Side-chain changes in a minibinder directed at TATA-box-binding protein

The surface covered by the binder is a broad β-sheet on the TATA-box-binding protein of a flowering plant (Mesangiospermae). Its strands carry aliphatic and small polar side chains, with phenylalanines and basic residues around them. The binder is a 63-residue chain of three helices. All structures and outcomes described here come from computer prediction, and none has been tested by experiment.

Target sequence: MEGQVLEGSQPVDISKHPSGIVPTLQNIVSTVNLDCKLDLKAIALQARNAEYNPKRFAAVIMRIRDPKTTALIFASGKMVCTGAKSEQQSKLAARKYARIIQKLGFPAKFKDFKIQNIVGSCDVKFPIRLEGLAYSHGAFSSYEPELFPGLIYRMKQPKIVLLIFVSGKIVLTGAKVRDETYAAFENIYPVLLSSGKAIMRDSSHNMNINDNNRWGKPEYCNKL

Starting binder sequence: GIPELERELKALTKEAEEKGAMELLAIAGSALVTVMNPDVTDEQVAVKQVQADDVRKRLEAMN

Co-folded model of the target and the binder:
């Protein structure tokens, strides 16, 4: 058995994450209704760390340092919180923004808070043959490397979108609970293995293939 | 507009991947997926523009 660095040097619960890889949560987007109309000009004039450019955005942009986040605050009282790395931190940040608005004199409530998107990432640490993946899973795949170097994989269950790069870097987006992010990665991992590490090992005949052969060796995988 | 934001997000995602900036890669890549959705709302686009601006500044700071 080979000693390898585990994710973040922490043991991984294989019963929950059979791949041994746990995607890192990188960004949480949440919304909440402050349930009152807001005077955005007044907010921008009075609040520290607030920006308002109505020609560019119909929202006040506000930031706090802990949790380090950015909020977009709309005149309707709708607010979007971005940048937190956990659901709990997103809600905490959203509550802090709501309190800032209350201190400015608006009767802000905290109605219908919802996690809208969880973004995660990880690195499988082997290259992926994106052309082969697109071929074998074309119904789920969009891959146009002249326009964008990543393969866009639209998984159906869970309904998650993955960005898959030749380098083995993976982005997972569209989850509303973190377990969807984890499940999507566990679902894609065998597919990545068959399009990368395992397929190259199946063409294991160590040949200088440009010595004029067409065997299923390093130039090949299953269906490429 | 949306076409300009999409082009910028593609470029930011590519740069973040090349630099191994995993957080920025995730943010820009996810924003790209959102704006590519034909049902994207104006509020979502505004959020993703703010995220793109932040990713750009952070990538520039890595130089």
């Amino acid at each position: 058995m080979e000693g390898q660095v585990l994710e973040g040097s922490q043991p991984v619960d294989i019963s929950k994450h059979p791949s041994g890889i746990v995607p890192t949560l990188q960004n949480i987007v949440s919304t909440v209704n402050l349930d009152c109309k807001l005077d955005l000009k007044a907010i921008a004039l009075q609040a520290r760390n607030a920006e308002y450019n109505p020609k560019r955005f119909a929202a006040v942009i506000m930031r706090i340092r802990d949790p380090k986040t950015t909020a977009l605050i709309f005149a309707s009282g709708k607010m979007v919180c971005t940048g937190a790395k956990s659901e709990q931190q997103s809600k905490l940040a959203a509550r802090k923004y709501a309190r800032i608005i209350q201190k400015l004199g608006f009767p802000a409530k905290f109605k219908d808070f919802k996690i809208q998107n969880i973004v995660g990432s990880c690195d499988v640490k082997f290259p992926i043959r994106l052309e082969g993946l697109a071929y074998s899973h074309g119904a789920f795949s969009s891959y146009e490397p002249e326009l964008f170097p990543g393969l866009i994989y639209r998984m159906k269950q869970p309904k998650i979108v993955l960005l898959i790069f030749v380098s083995g870097k993976i982005v997972l987006t569209g989850a509303k609970v973190r377990d969807e992010t984890y499940a999507a990665f566990e679902n894609i991992y065998p597919v990545l293995l068959s399009s990368g590490k395992a397929i190259m090992r199946d063409s294991s005949h160590n040949m200088n293939i440009n010595d004029n052969n067409r065997w299923g060796k390093p130039e090949y995988c299953n269906k490429l | 507009g949306i076409p300009e934001l999409e082009r910028e997000l593609k470029a930011l995602t590519k740069e973040a991947e090349e630099k191994g900036a995993m957080e920025l890669l995730a943010i820009a890549g996810s924003a790209l997926v959102t704006v590519m959705n034909p049902d994207v709302t104006d509020e979502q686009v505004a959020v993703k523009q703010v995220q793109a601006d932040d990713v750009r500044k952070r990538l520039e700071a890595m130089n």

In the starting model, binder helix 1 lies against target F148 and F165, helix 2 crosses the strands bearing target V119, V171 and T173, and helix 3 meets target R56, F57, L72 and F74. Each trial alters the template, meaning the best design so far, and is compared with it. Changes always refer to binder residues.

Trial 1 makes T13Y/D53W. In the template, T13 on helix 1 rests against target F148 and F165, while D53 on helix 3 forms a salt bridge with target R56. Predicted binding is weaker. The variant cannot be placed reliably on the target, so its contacts are unknown. Crowding by the large rings and loss of the charge pair are both plausible causes, but the changes cannot be judged separately.

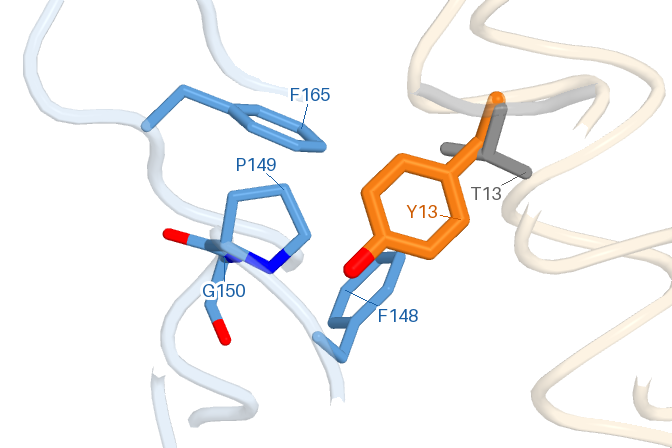
T13Y overlaid on the template's pose beside target F148, P149, G150 and F165, with the old side chain in gray, the new one in orange and target residues in blue. Each close-up shows one of several predicted models, with close polar atoms joined by dashes; the text goes by what most predictions agree on, which may be fewer bonds.

Trial 2 makes K10R/A61E. K10 on helix 1 touches target F148, and A61 near the end of helix 3 has no consistent target partner. Predicted affinity rises sharply, and the variant becomes the template. R10 still meets target F148, and E61 finds no steady contact. The binder shifts, bringing its own R56 near the like-charged target R56. An arginine can lie favorably against an aromatic ring, but the contacts do not explain so large a gain or show which change produces it.

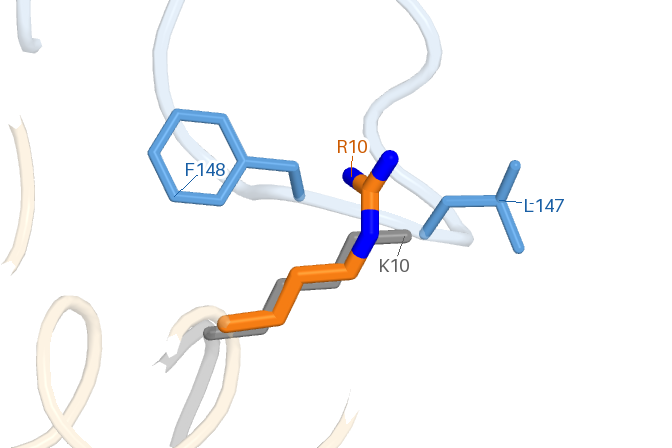
K10R beside target L147 and F148.

Trial 3 makes S30T/A46L. S30 on helix 2 hydrogen-bonds to target N117 and T173 and sits against V119 and T173, while A46 on helix 3 touches target F57. The variant ranks far lower. T30 keeps the bond to target T173 but lacks the one to N117, and L46 only grazes target R56, F57, L72 and F74. The binder moves, separating its T13 from target F148 and its V33 from target V161 and T173. Added bulk at either site may prevent it from seating closely.

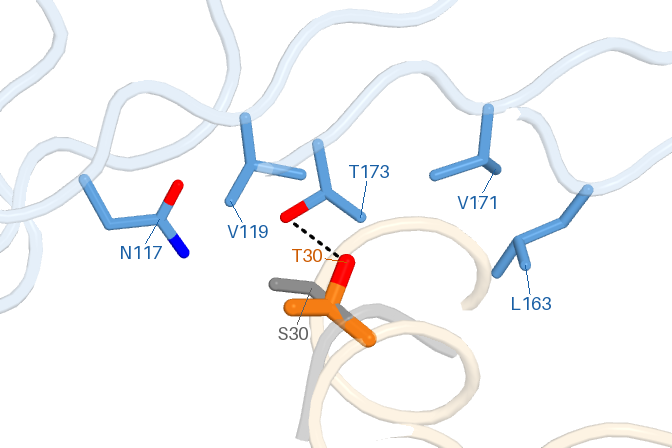
S30T among target N117, V119, L163, V171 and T173.

Trial 4 makes R10K/A26G. R10 lies against target F148, and A26 on helix 2 contacts target Q26 and V171. The modelled interaction gets much weaker. In an altered pose, K10 brushes target R56 and F57, and G26 brushes target V29, T31 and V80. Binder I27, S30 and Q49 lose their packing against target N27, T173 and F57, respectively. Glycine removes a methyl group and tends to loosen helices, which may matter, although the return to lysine could also contribute.

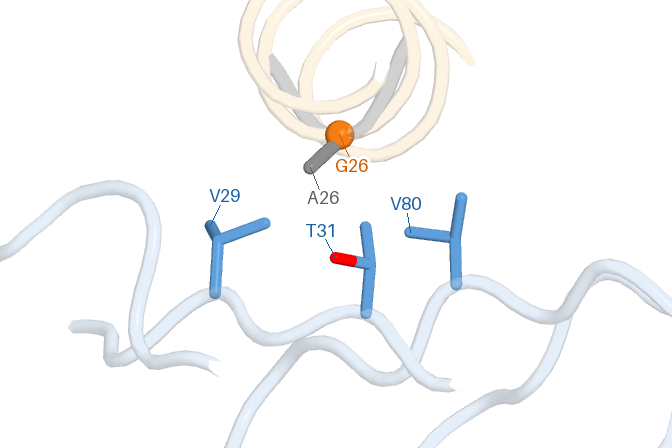
A26G, with the old binder overlaid on the new pose, near target V29, T31 and V80.

Trial 5 makes E17Y on helix 1, where the glutamate touches target F165 and hydrogen-bonds to target S167. Predicted binding is stronger, and the change is carried forward. Y17 packs against target F165, S167 and K169 and bonds to both the side chain and the backbone of S167, although binder T13 loses touch with target F165. Tyrosine probably suits this site because its ring can cover the phenylalanine and the hydrocarbon part of the lysine while its hydroxyl serves the serine.

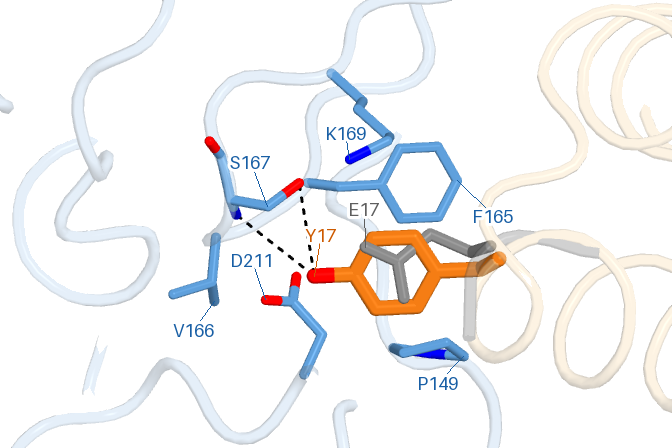
E17Y with target P149, F165, V166, S167, K169 and D211.

Trial 6 makes E23Y/A46Y. E23 on helix 2 contacts target Q26 and forms a salt bridge with target K85, whereas A46 now only skims target F57 and L72. The pair is predicted to be harmful. Y23 lies against target Q26 and K85, and Y46 against target F57, A58 and F74. However, the salt bridge is gone, and binder Y17 loses its bond to the side chain of target S167. The added aromatic packing apparently does not repay these polar losses.

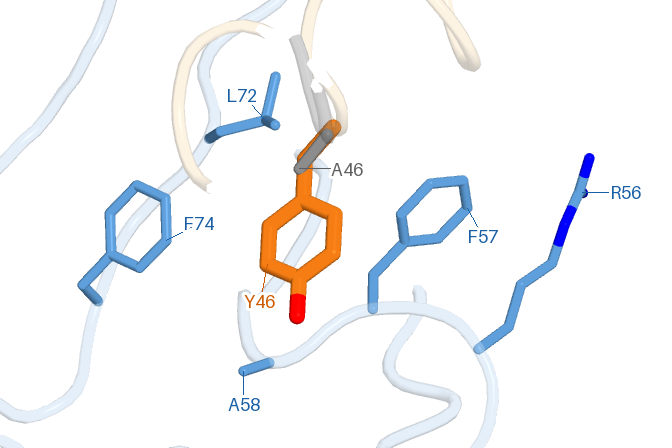
A46Y beside target R56, F57, A58, L72 and F74.

Trial 7 makes A26I, replacing the methyl group that sits against target Q26 and V171. Predicted affinity falls steeply. I26 keeps both partners and adds target S121, and binder V47 reaches target T82, but binder Y17 loses its packing and hydrogen bonds with target S167. The branched side chain probably acts as a wedge between helix 2 and the sheet, disturbing the neighboring helix.

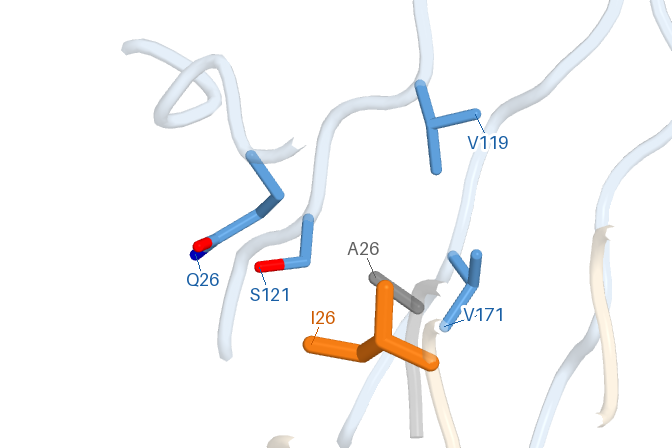
A26I against target Q26, V119, S121 and V171.

Trial 8 makes G20E/Q49W. G20, in the loop between helices 1 and 2, has no regular contact with the target, and Q49 on helix 3 leans on target F57. Predicted binding is far weaker. No dependable arrangement of the complex emerges, so contacts cannot explain the result. The turn may need the backbone freedom of glycine, or tryptophan may be too large for its site.

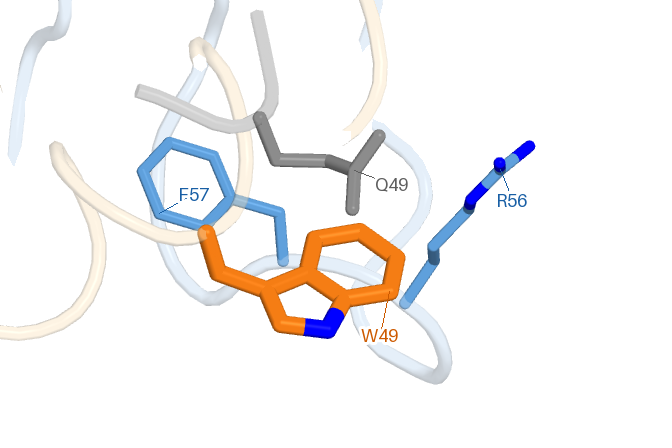
Q49W near target R56 and F57.

Trial 9 makes G1D/T13A. G1 at the amino terminus has no steady partner, while T13 touches target F148. This variant ranks higher and becomes the template. D1 also stays free of lasting contacts, and A13 still reaches target F148. Binder R10 regains its packing against that ring, and binder E23 gains packing against target K85. A small, helix-favoring alanine may let helix 1 settle better, and aspartate may stabilize the start of the helix, but neither effect is isolated.

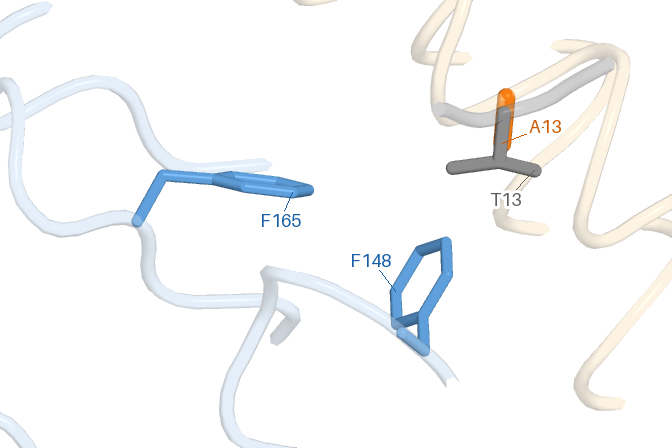
T13A beside target F148 and F165.

Trial 10 makes D53E, lengthening the acid that pairs with target R56. Predicted affinity is essentially unchanged. E53 keeps the salt bridge, and binder E43 picks up a contact with target K78. The flexible arginine, which sits in a loop, can presumably meet a carboxylate at either distance. The template retains D53.

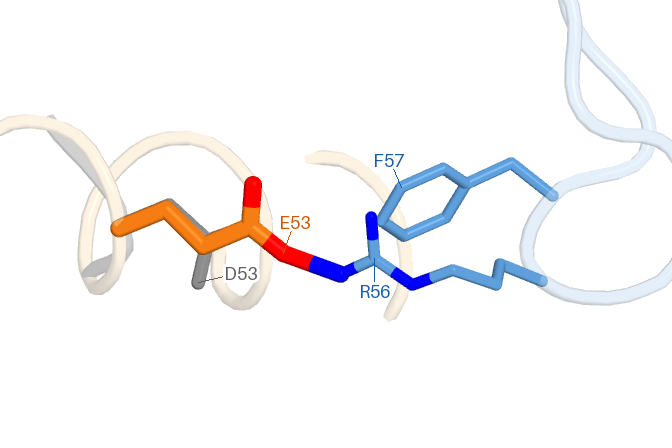
D53E with target R56 and F57.

Trial 11 makes M22S/Q49M. M22 at the start of helix 2 lies along target K169, and Q49 contacts target F57. The changes are predicted to be harmless, but bring no clear gain and are not kept. S22 makes only glancing contact with target Q26, S121 and K169, while M49 stays against target F57. Binder E23 trades packing on target K85 for Q26, and binder R58 moves away from the like-charged target K68. Small gains and losses may cancel.

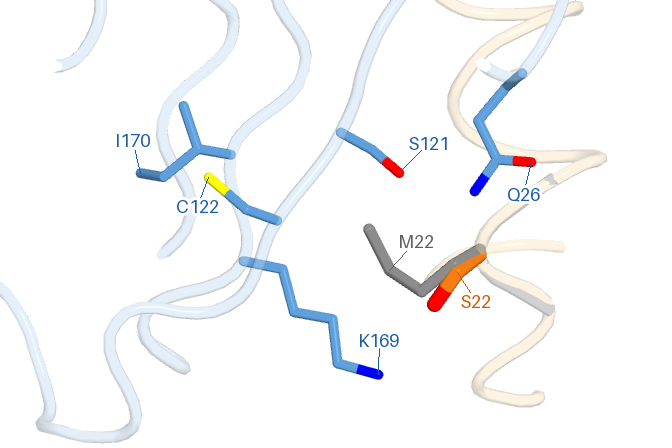
M22S near target Q26, S121, C122, K169 and I170.

Trial 12 makes S30L/D53G. S30 sits against target V119 and bonds to target N117 and T173, and D53 pairs with target R56. The modelled interaction gets far weaker. The position of the binder becomes too uncertain to assign contacts. Leucine cannot make the serine's hydrogen bonds, and glycine offers neither a charge nor much helical stability, so either change could be responsible.

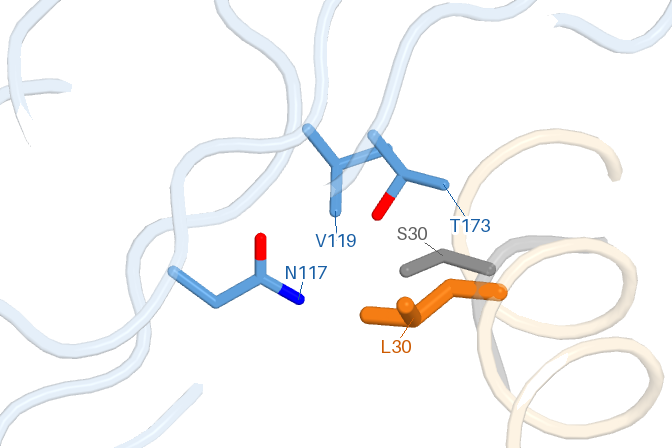
S30L with target N117, V119 and T173.

Trial 13 makes M22Q/S30E, altering the methionine against target K169 and the serine that engages target N117, V119 and T173. Predicted affinity falls. Q22 hydrogen-bonds to target S121 and the backbone of C122. E30 keeps the serine's packing and its bond to target N117, but not the bond to T173. Binder R10, Y17 and E23 lose packing against target F148, K169 and K85, respectively. A longer, charged side chain may fit poorly against the middle of the sheet, though Q22 may share the cost.

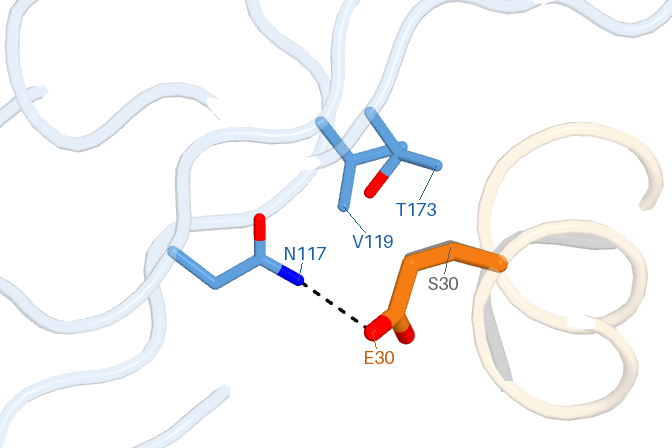
S30E facing target N117, V119 and T173.

Trial 14 makes M22Y/E23D. M22 touches target K169, and E23 both packs against and forms a salt bridge with target K85. The variant ranks lower. Y22 lies against target K169, which binder Y17 no longer contacts, and D23 merely brushes target Q26. Binder R58 also leaves the vicinity of target K68. Aspartate seems too short to hold the salt bridge, and the tyrosines may compete for the same lysine.

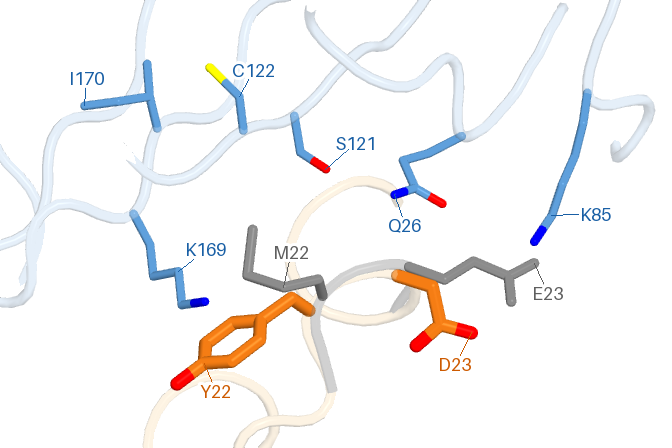
M22Y/E23D with target Q26, K85, S121, C122, K169 and I170.

Trial 15 makes L25F on helix 2, where the leucine rests on target F165 and V171. The change is predicted to be very harmful. F25 keeps both partners, and contacts appear between binder R10 and the backbone of target L147, binder E23 and target Q26, and binder V33 and target L163. On helix 1, however, A13 parts from target F148, and K14 and Y17 from target P149. The larger ring probably pushes that helix away from the target loop.

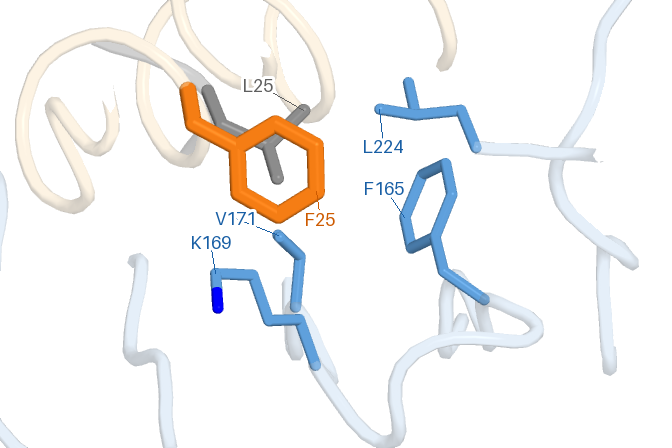
L25F beside target F165, K169, V171 and L224.

The best design is the template established in trial 9, carrying G1D/K10R/T13A/E17Y/A61E. It ranks far higher than the starting binder, and its interface is predicted with confidence.

Final binder sequence: DIPELERELRALAKEAYEKGAMELLAIAGSALVTVMNPDVTDEQVAVKQVQADDVRKRLEEMN

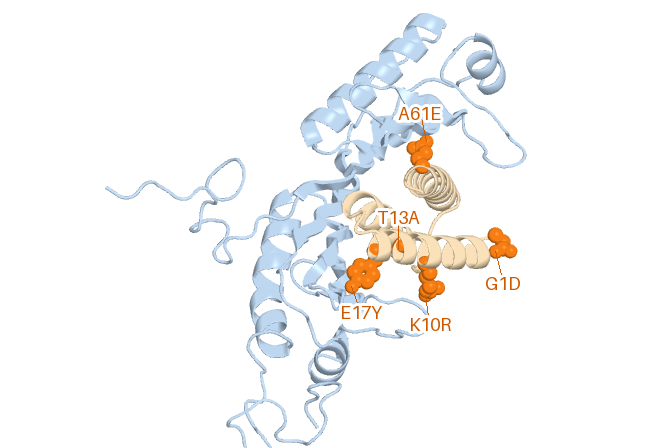
The whole final complex, with the target in pale blue, the binder in pale orange and side chains that differ from the start as orange spheres.

The predictions favor a binder whose first helix lies close against target F148 and P149. The clearest single gain comes from tyrosine at binder position 17, which combines packing on target F165 and K169 with hydrogen bonds to S167. Arginine at position 10 and alanine at 13 also belong to improved designs, though each arrives with a second change. Along helix 2, the models prefer modest side chains: leucine at 25 and alanine at 26 over target V171 and, judging from paired changes, serine at 30 to bond with both target N117 and T173. Binder I27, L32, V33, M36, V47 and V50 supply further nonpolar contacts that remain untested.

Toward the edges, the favored design pairs acids with basic target residues: binder E23 with target K85, D54 with target R63, and either aspartate or glutamate at 53 with target R56. Binder positions 22 and 49 tolerate serine and methionine together. The predictions argue against extra bulk at 25 and 26, probably also at 30, and against combinations that give up the salt bridges or win local contacts at the expense of those made by helix 1.